The starting design is an antibody Fv directed at an SCP2 sterol-binding domain-containing protein from Bacillales. How it sits on this target is uncertain, since modelling settles on no reliable placement.

Target sequence: MSVREEFQNLIEKVKANPEHIDGMECVYQFDVSGEDEGTYVIELSEGNITYNEGEVDNPSCTIQLSSKNLIKLMHGNLNATTAFMMGKLKVKGNLSLAMKLEATLKKYQ

Starting design: VH: EVQLLESGGGLVQPGGSLRLSCAASGFTFSDDEMSWVRQAPGKGLEWVSSIWGRPGYTYYADSVKGRFTISRDNSKNTLYLQMNSLRAEDTAVYYCARLSPSRSSSNDDKMVWGQGTTVTVSS VL: QAVLTQPASLSASPGASASLTCTLRSGGRKISYTYYWYQQKPGSPPQYLLRYLRDSVKQQGSGVPSRFSGSKDASANAGILLISGLQSEDEADYYCMIYHNFGMVFGGGTKLTVL

Predicted complex (target, then binder):
């Protein structure tokens, strides 16, 4: 599946069961390299999730990775700590939100 | 060569129905997002609907939601638009298009439009 | 809720440059979108030209001359299509587009006239 399809799938899962994003008020930016290269924004607010292709001035957390590794992360198949230490995943901004994102994504598996 | 060919347009009365088809060739149809975009006479482009490859999620402009249904048959490389409860404002040329970059990165970065099929909704 | 506005027409001389603007008005958090650009000549379907988010994230359509380029005016919240070295065949309608909530929003189009 493409990066856009993966984000859509996540959006539908969250809409069907928003409990795992309760209390999350943040903006994640994904700077994706490789196939489907681009910049993607996910906003979590008031139990809702939105998606846009673009960038924001002050994201809560920016996650930089390849499209292949993003797909693995979305499926719970990427060890984010290992990927971060190997430089395959970079984080700018609030690191605890990046860790919370990984945990949240696993709950939607 | 990537090609899209629309068919099924015609003259229909308000409240009527039409089904548009778009035959695709020259790419891996099942992986790509496909869209319908329309253009009323003398007007600009208006997005109508999109369907994704896998899973086949569908999206609609508010103006057609509940009346139009997009679908695809990957075994026939064909995109469809079922249009019900047609109104005069639905009169347009309807284009089949691939408007997202291809997932096949090396060979297929083409965004392509078909030639269009004309729908006229009139009494 | 996202609206793209383009001037209805623009004129420029052969050999000059044209700067086509696509101004975004939207509610909610300000997003700097990737702008997609399409050309449509009379009697023909539209054709993809390019997309632009920033200089490091952009893509030229296959066979599109390098005299076509994208940029942005952040202060005006606008995407820009720049056409340099204008030729008579550049006379066409030009549309911008963004993805918004998995749907698409098109601008109203600009008719470019080359004298």
């Amino acid at each position: 599946m493409s990066v856009r399809e993966e984000f859509q799938n996540l959006i539908e899962k969250v809409k069907a069961n928003p409990e795992h994003i309760d209390g999350m008020e943040c903006v994640y930016q994904f700077d994706v390299s490789g196939e489907d290269e681009g910049t993607y924004v996910i906003e979590l607010s008031e139990g809702n999730i939105t998606y846009n292709e673009g960038e924001v001035d002050n994201p809560s957390c920016t996650i930089q990775l390849s499209s292949k590794n993003l797909i693995k992360l979305m499926h719970g198949n990427l060890n984010a700590t290992t990927a971060f230490m190997m430089g395959k995943l970079k984080v700018k901004g609030n690191l605890s939100l990046a860790m919370k994102l990984e945990a949240t994504l696993k709950k939607y598996q | 060569e990537v090609q899209l060919l629309e068919s099924g347009g015609g003259l229909v009365q308000p409240g009527g129905s039409l089904r548009l088809s778009c035959a695709a060739s020259g790419f891996t149809f099942s992986d790509d997002e496909m869209s319908w975009v329309r253009q009323a006479p003398g007007k600009g482009l208006e997005w109508v609907s999109s369907i994704w490859g896998r899973p086949g999620y569908t999206y609609y402009a508010d103006s057609v939601k509940g009346r139009f249904t997009i679908s695809r048959d990957n075994s026939k490389n064909t995109l469809y638009l079922q249009m019900n409860s047609l109104r005069a404002e639905d009169t347009a040329v309807y284009y089949c298009a691939r408007l997202s970059p291809s997932r096949s990165s090396s060979n297929d970065d083409k965004m392509v439009w078909g030639q269009g099929t004309t729908v006229t909704v009139s009494s | 809720q996202a609206v793209l506005t383009q001037p209805a027409s623009l004129s420029a001389s052969p050999g000059a440059s044209a700067s086509l603007t696509c101004t975004l008005r939207s509610g909610g958090r300000k997003i700097s979108y990737t702008y997609y650009w399409y050309q449509q000549k009379p009697g023909s379907p539209p054709q993809y030209l390019l997309r632009y988010l920033r200089d490091s994230v952009k893509q030229q359509g296959s066979g599109v001359p390098s005299r076509f380029s994208g940029s942005k005016d952040a202060s005006a919240n606008a995407g820009i299509l720049l056409i340099s070295g204008l030729q008579s065949e550049d006379e066409a309608d030009y549309y911008c587009m963004i993805y918004h909530n998995f749907g698409m929003v098109f601008g109203g189009g600009t008719k470019l006239t080359v004298l």

All structures and binding outcomes described here come from prediction rather than experiment. Residues are numbered sequentially along each chain. Antibody residues are marked VH or VL, and unmarked residues belong to the target. Each mutant is made from, and compared with, the best design so far, called the working design.

## Mutant 1

The VH Pro55→Leu mutation, in CDR-H2, is predicted to help binding greatly. The Fv now takes a defined position, with the leucine against target Met1 and Asn9. Added nonpolar contact or a freer backbone may be responsible, though there is no reliable earlier pose for comparison. This mutant becomes the working design.

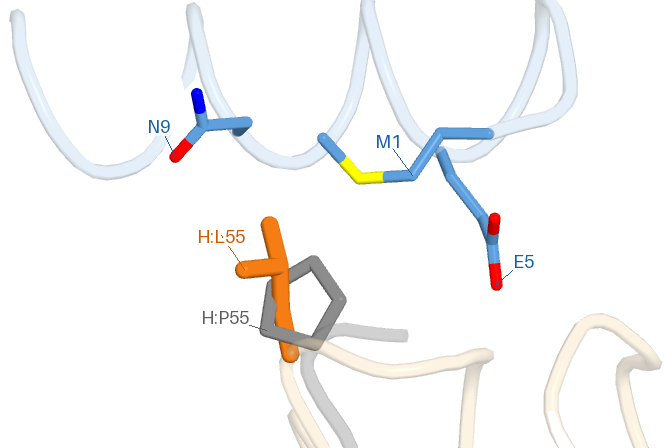
VH Pro55→Leu beside Met1, Glu5 and Asn9, with the old side chain gray, the new one orange and target residues blue. The close-ups each come from a single predicted structure, whose polar contacts are dashed; a bond that most other predictions lack is treated as absent in the text.

## Mutant 2

Combining VH Tyr57→Phe, VH Ser102→Glu and VL Tyr33→His gives computed binding on par with the working design. The new rings preserve contacts with Gln8 and Glu12, and with Asn52, respectively, while VH position 102 still has no stable partner. The set is not kept.

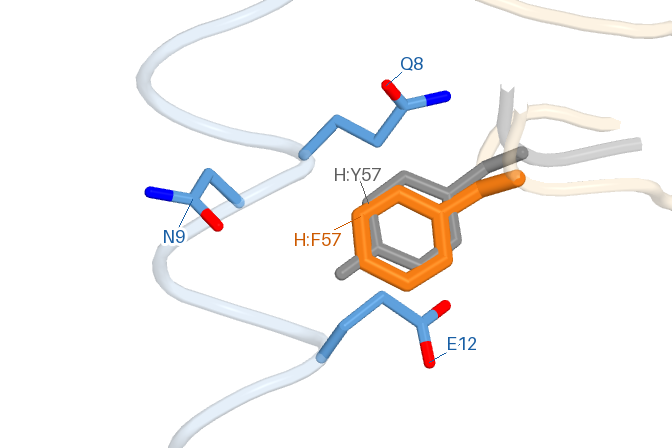
VH Tyr57→Phe with target Gln8, Asn9 and Glu12.

## Mutant 3

With VL Ser32→Asn, predicted affinity stays about level. This CDR-L1 position bonds to Glu55 backbone to backbone, which either residue can do. The asparagine's extra packing there brings no evident benefit, so serine stays.

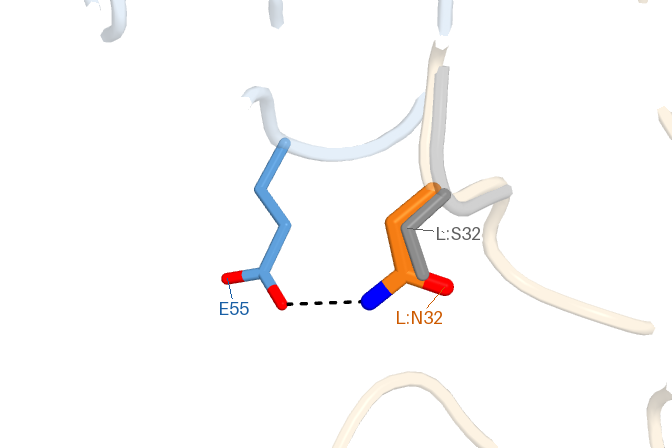
VL Ser32→Asn with target Glu55.

## Mutant 4

VH Trp52→Met is a predicted gain for binding. Tryptophan lies against Arg4 and Gln8 of the target helix, whereas methionine meets Glu5 and Gln8. The backbones of VH Leu55 and VL Phe102 gain hydrogen bonds to Glu5 and Arg4, respectively, suggesting that a slimmer, flexible side chain lets the loops settle onto the helix. The mutation is carried forward.

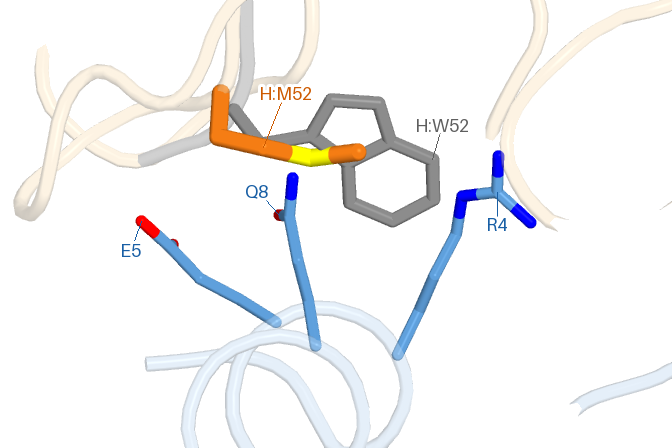
VH Trp52→Met with target Arg4, Glu5 and Gln8.

## Mutant 5

With VL Asn101→Arg in place, the target is expected to be held about as tightly. The hydrogen bond to Asn52 comes from the CDR-L3 backbone and survives the exchange, although some contacts with Glu53 and Arg4 lapse elsewhere. The working design is unchanged.

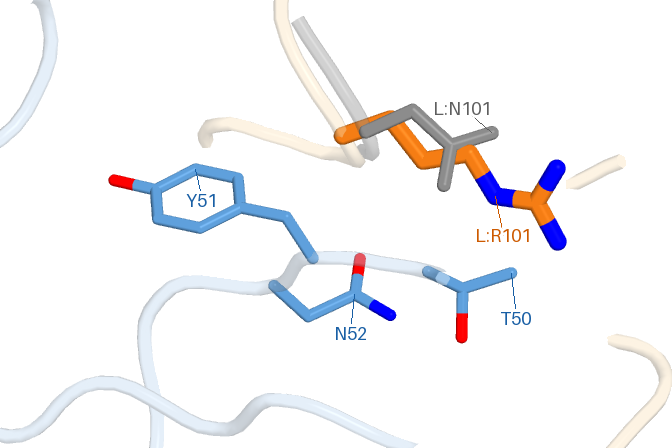
VL Asn101→Arg with target Thr50, Tyr51 and Asn52.

## Mutant 6

The VL Gly103→Leu mutation helps modelled binding. Glycine only grazes Arg4, leucine has no lasting target contact, and some packing disappears elsewhere, so the contacts do not explain the gain. The leucine joins the working design.

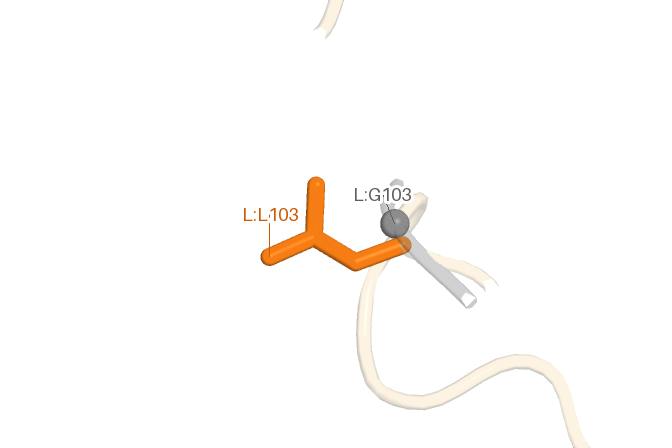
VL Gly103→Leu, with no target residue near enough to draw.

## Mutant 7

A mutant carrying VH Glu33→Phe, VL Tyr33→Phe and VL Tyr36→Glu is predicted to perform far worse than the working design. The first mutation replaces a salt bridge to Arg4 with packing, the second preserves contact with Asn52, and the third gives up a hydrogen bond and packing with Glu53. VH Leu55 also loses its contacts. Poorer charge pairing at Arg4 and Glu53 is a plausible cause, but the effects cannot be separated. None is retained.

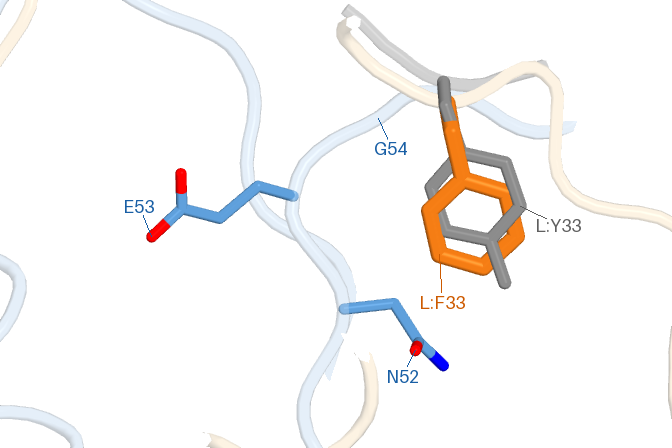
VL Tyr33→Phe with target Asn52, Glu53 and Gly54.

## Mutant 8

With VH Tyr57→Phe alone, computed affinity remains about level. The hydrogen bond to Asn9 goes, but the ring still covers Gln8, Asn9 and Glu12 and now reaches Glu5. The hydroxyl therefore seems dispensable, although tyrosine is kept.

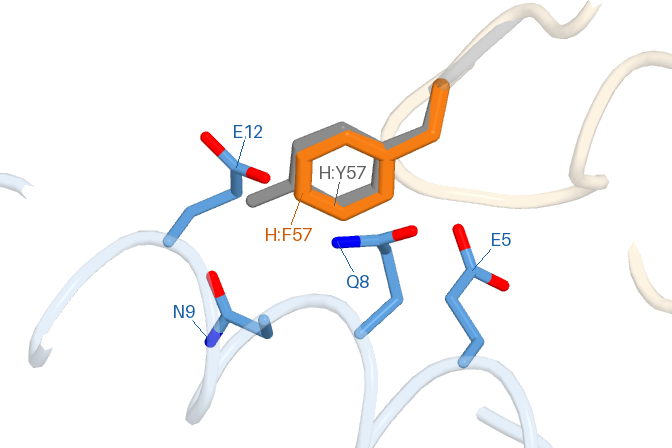
VH Tyr57→Phe with target Glu5, Gln8, Asn9 and Glu12.

## Mutant 9

VL Tyr99→Lys is a predicted loss for binding. Tyrosine rests against Arg4, while lysine lies against Glu53 without forming a salt bridge. An aromatic ring probably suits the neighbourhood of an arginine better than another positive charge does. Tyrosine stays.

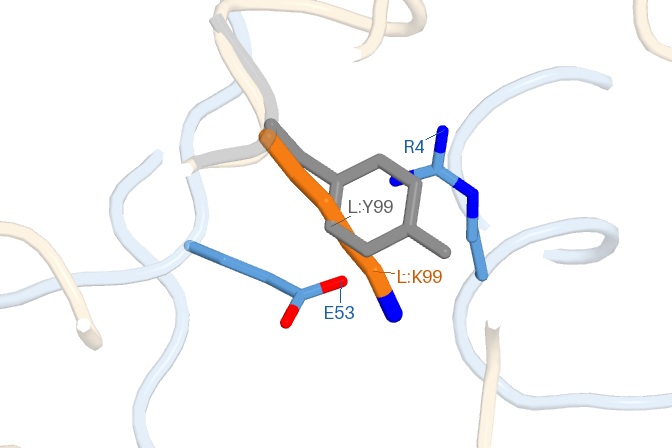
VL Tyr99→Lys with target Arg4 and Glu53.

## Mutant 10

Should VL Phe102→Leu be adopted, the modelled grip would be much the same. Leucine keeps the contacts with Gln8, Ile11 and Tyr51, loses Phe7, and meets Arg4 through a backbone hydrogen bond. A smaller hydrophobic group appears adequate, but offers no advantage and is not taken up.

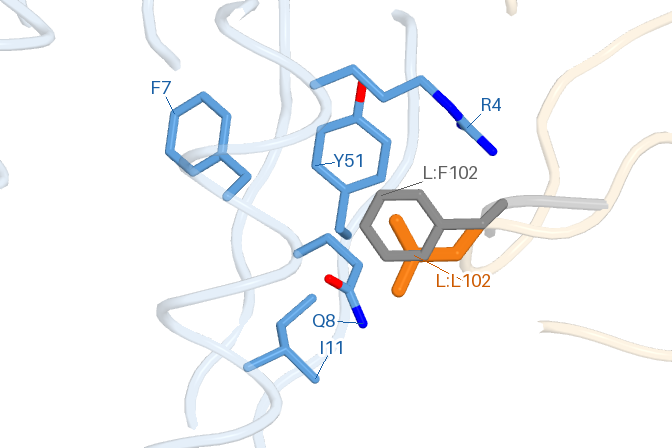
VL Phe102→Leu with target Arg4, Phe7, Gln8, Ile11 and Tyr51.

## Mutant 11

The VH Arg103→Trp mutation is predicted to hurt binding. This CDR-H3 arginine lies along Met1 and Ser2 and forms a salt bridge with Asp36, whereas tryptophan merely brushes Glu35 and Glu37. The acidic loop likely prefers a flexible cation to a bulky neutral ring, and arginine remains.

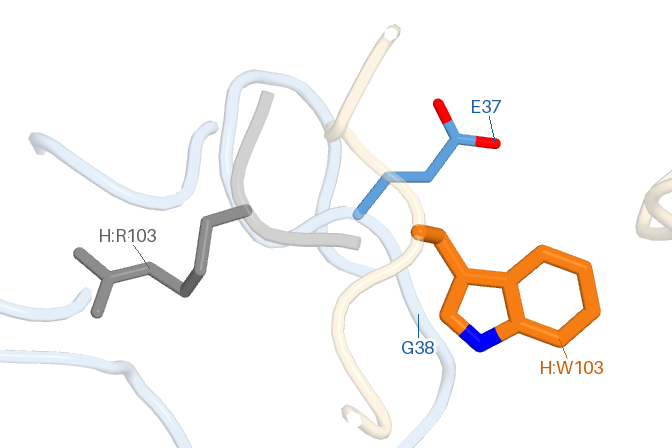
VH Arg103→Trp with target Glu37 and Gly38, the old binder laid onto the new pose.

## Mutant 12

The VH Ser102→Ala mutant matches the working design in predicted binding. A hydrogen bond between its backbone and that of Asp36 disappears at no clear cost, suggesting that the position contributes little. Serine is retained.

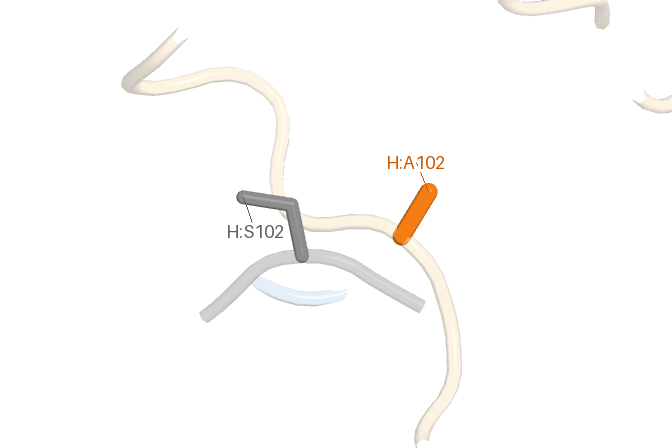
VH Ser102→Ala, with no target residue close enough to show.

## Mutant 13

With VL Ile31→Asn, expected affinity sinks below that of the working design. Isoleucine covers Asn52 and Gly54 on a target strand, but asparagine touches Val56 instead, and VL Thr34 and VL Tyr36 lose their packing with Glu53. The nonpolar side chain may help seat CDR-L1 along this strand, and it stays.

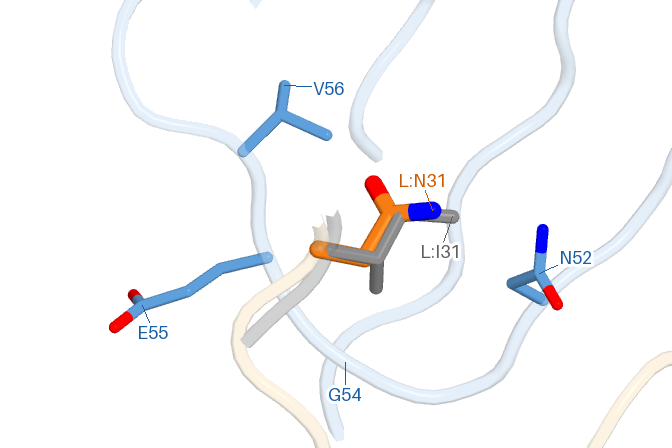
VL Ile31→Asn with target Asn52, Gly54, Glu55 and Val56.

## Mutant 14

Together, VH Arg54→Gly, VL Tyr35→Arg and VL Val57→Leu are a computed gain for binding. Glycine gives up packing with Met1 but keeps the backbone bond to Glu5, and VL position 35 has no stable contact before or after. The longer leucine extends valine's contact with Gly38 to Glu37 and Thr39. Elsewhere, VH Gly56 and VH Ser100 gain hydrogen bonds to Glu5 and Arg4, respectively, while some contacts with Glu43 and Glu53 lapse. Broader CDR-L2 packing or a more pliable CDR-H2 could contribute, but no mutation is tested alone. All three are carried forward.

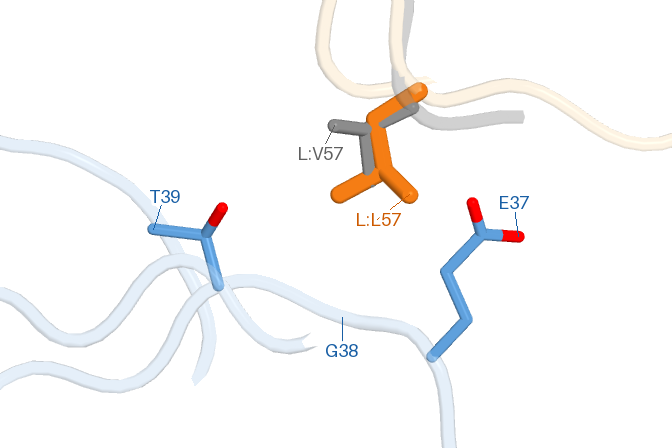
VL Val57→Leu with target Glu37, Gly38 and Thr39.

## Mutant 15

With VL Tyr33→Pro, the target is predicted to be held about equally tightly. Proline loses the hydrogen bond and packing with Asn52 and only skims Glu53 and Gly54, and VL Thr34 loses its backbone bond to Glu53. The contacts leave this tolerance unexplained. Tyrosine remains.

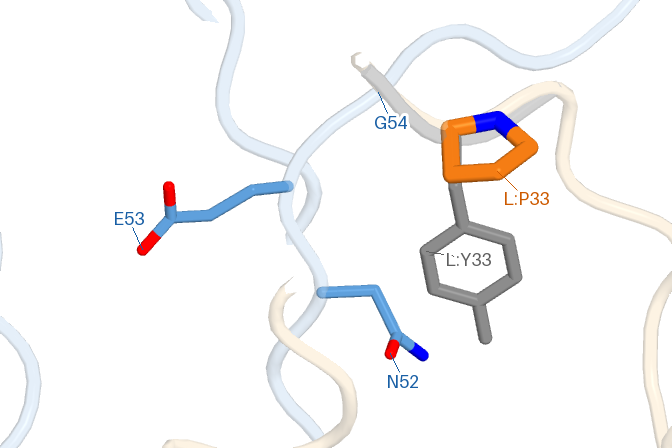
VL Tyr33→Pro with target Asn52, Glu53 and Gly54.

## Mutant 16

The VL Tyr36→Arg mutation is neutral for modelled binding. Tyrosine by now makes only glancing contact with Arg4 and Glu53. Arginine forms a salt bridge with Glu53 but brings its charge close to Arg4, so attraction and repulsion may cancel. It is not adopted.

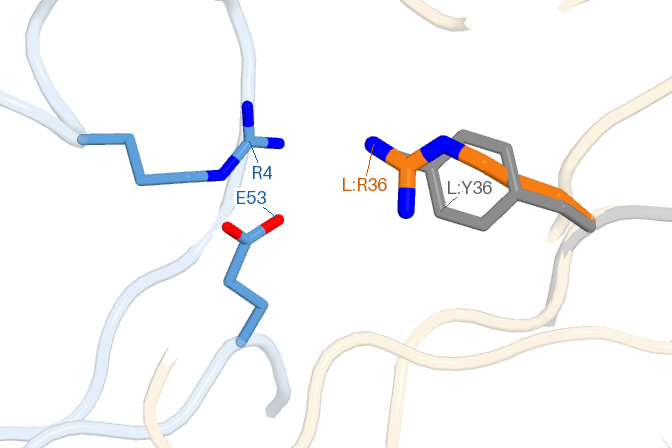
VL Tyr36→Arg with target Arg4 and Glu53.

## Mutant 17

The combination of VH Tyr57→Lys, VL Ser32→Pro and VL Phe102→Trp is predicted to perform far worse than the working design. Lysine gains a salt bridge to Glu12 but abandons Glu5 and Asn9, and neighbouring VH Gly56 loses its bond to Glu5. Proline keeps the backbone bond to Glu55, although VL Arg29 leaves Val27 and Val56. Tryptophan retains most of phenylalanine's contacts. Reduced helix coverage, loop strain or crowding could each contribute, and the set is discarded.

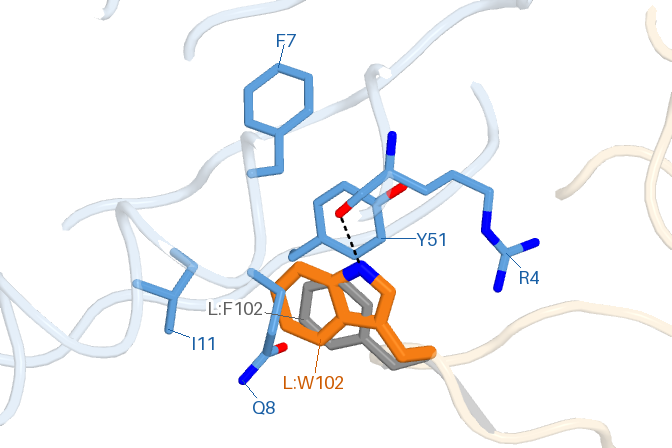
VL Phe102→Trp with target Arg4, Phe7, Gln8, Ile11 and Tyr51.

## The resulting interface

Mutant 14 is the best design overall, with predicted binding far better than that of the start. It carries VH Trp52→Met, VH Arg54→Gly, VH Pro55→Leu, VL Tyr35→Arg, VL Val57→Leu and VL Gly103→Leu.

Final design: VH: EVQLLESGGGLVQPGGSLRLSCAASGFTFSDDEMSWVRQAPGKGLEWVSSIMGGLGYTYYADSVKGRFTISRDNSKNTLYLQMNSLRAEDTAVYYCARLSPSRSSSNDDKMVWGQGTTVTVSS VL: QAVLTQPASLSASPGASASLTCTLRSGGRKISYTRYWYQQKPGSPPQYLLRYLRDSLKQQGSGVPSRFSGSKDASANAGILLISGLQSEDEADYYCMIYHNFLMVFGGGTKLTVL

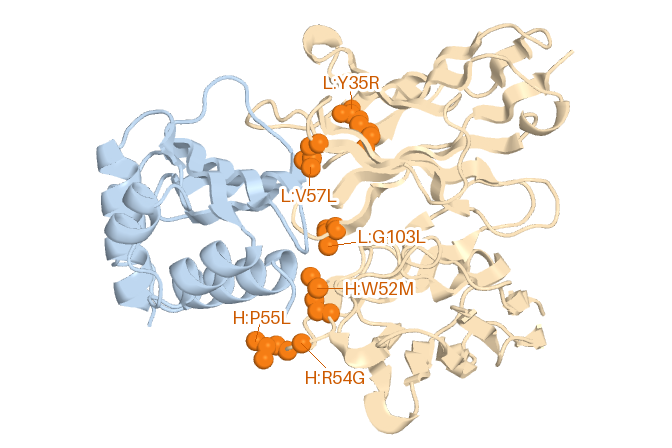
The final complex, with the target pale blue, the binder pale orange and side chains that differ from the start as orange spheres.

Along the target's N-terminal helix, the predictions favor leucine over proline at VH 55 and methionine over tryptophan at VH 52. An aromatic ring at VH 57 and phenylalanine or leucine at VL 102 cover more of this helix, while acidic VH Glu33 and aromatic VL Tyr99 meet Arg4. From Asn52 to Glu55, they favor nonpolar VL Ile31 in a loop that pairs with the target backbone. Basic residues suit the acidic surroundings: VL Arg29, VL Arg54 and VL Lys72 form salt bridges, though none is varied here, and arginine is preferred to tryptophan at VH 103. Leucine is also favored at VL 103 and, as part of a group of mutations, at VL 57.

The predictions argue against lysine at VL 99 and asparagine at VL 31. Less certainly, because these mutations come in combinations, they discourage removing the acid at VH 33, adding one at VL 36 near Glu53, or trading the ring at VH 57 for a charge.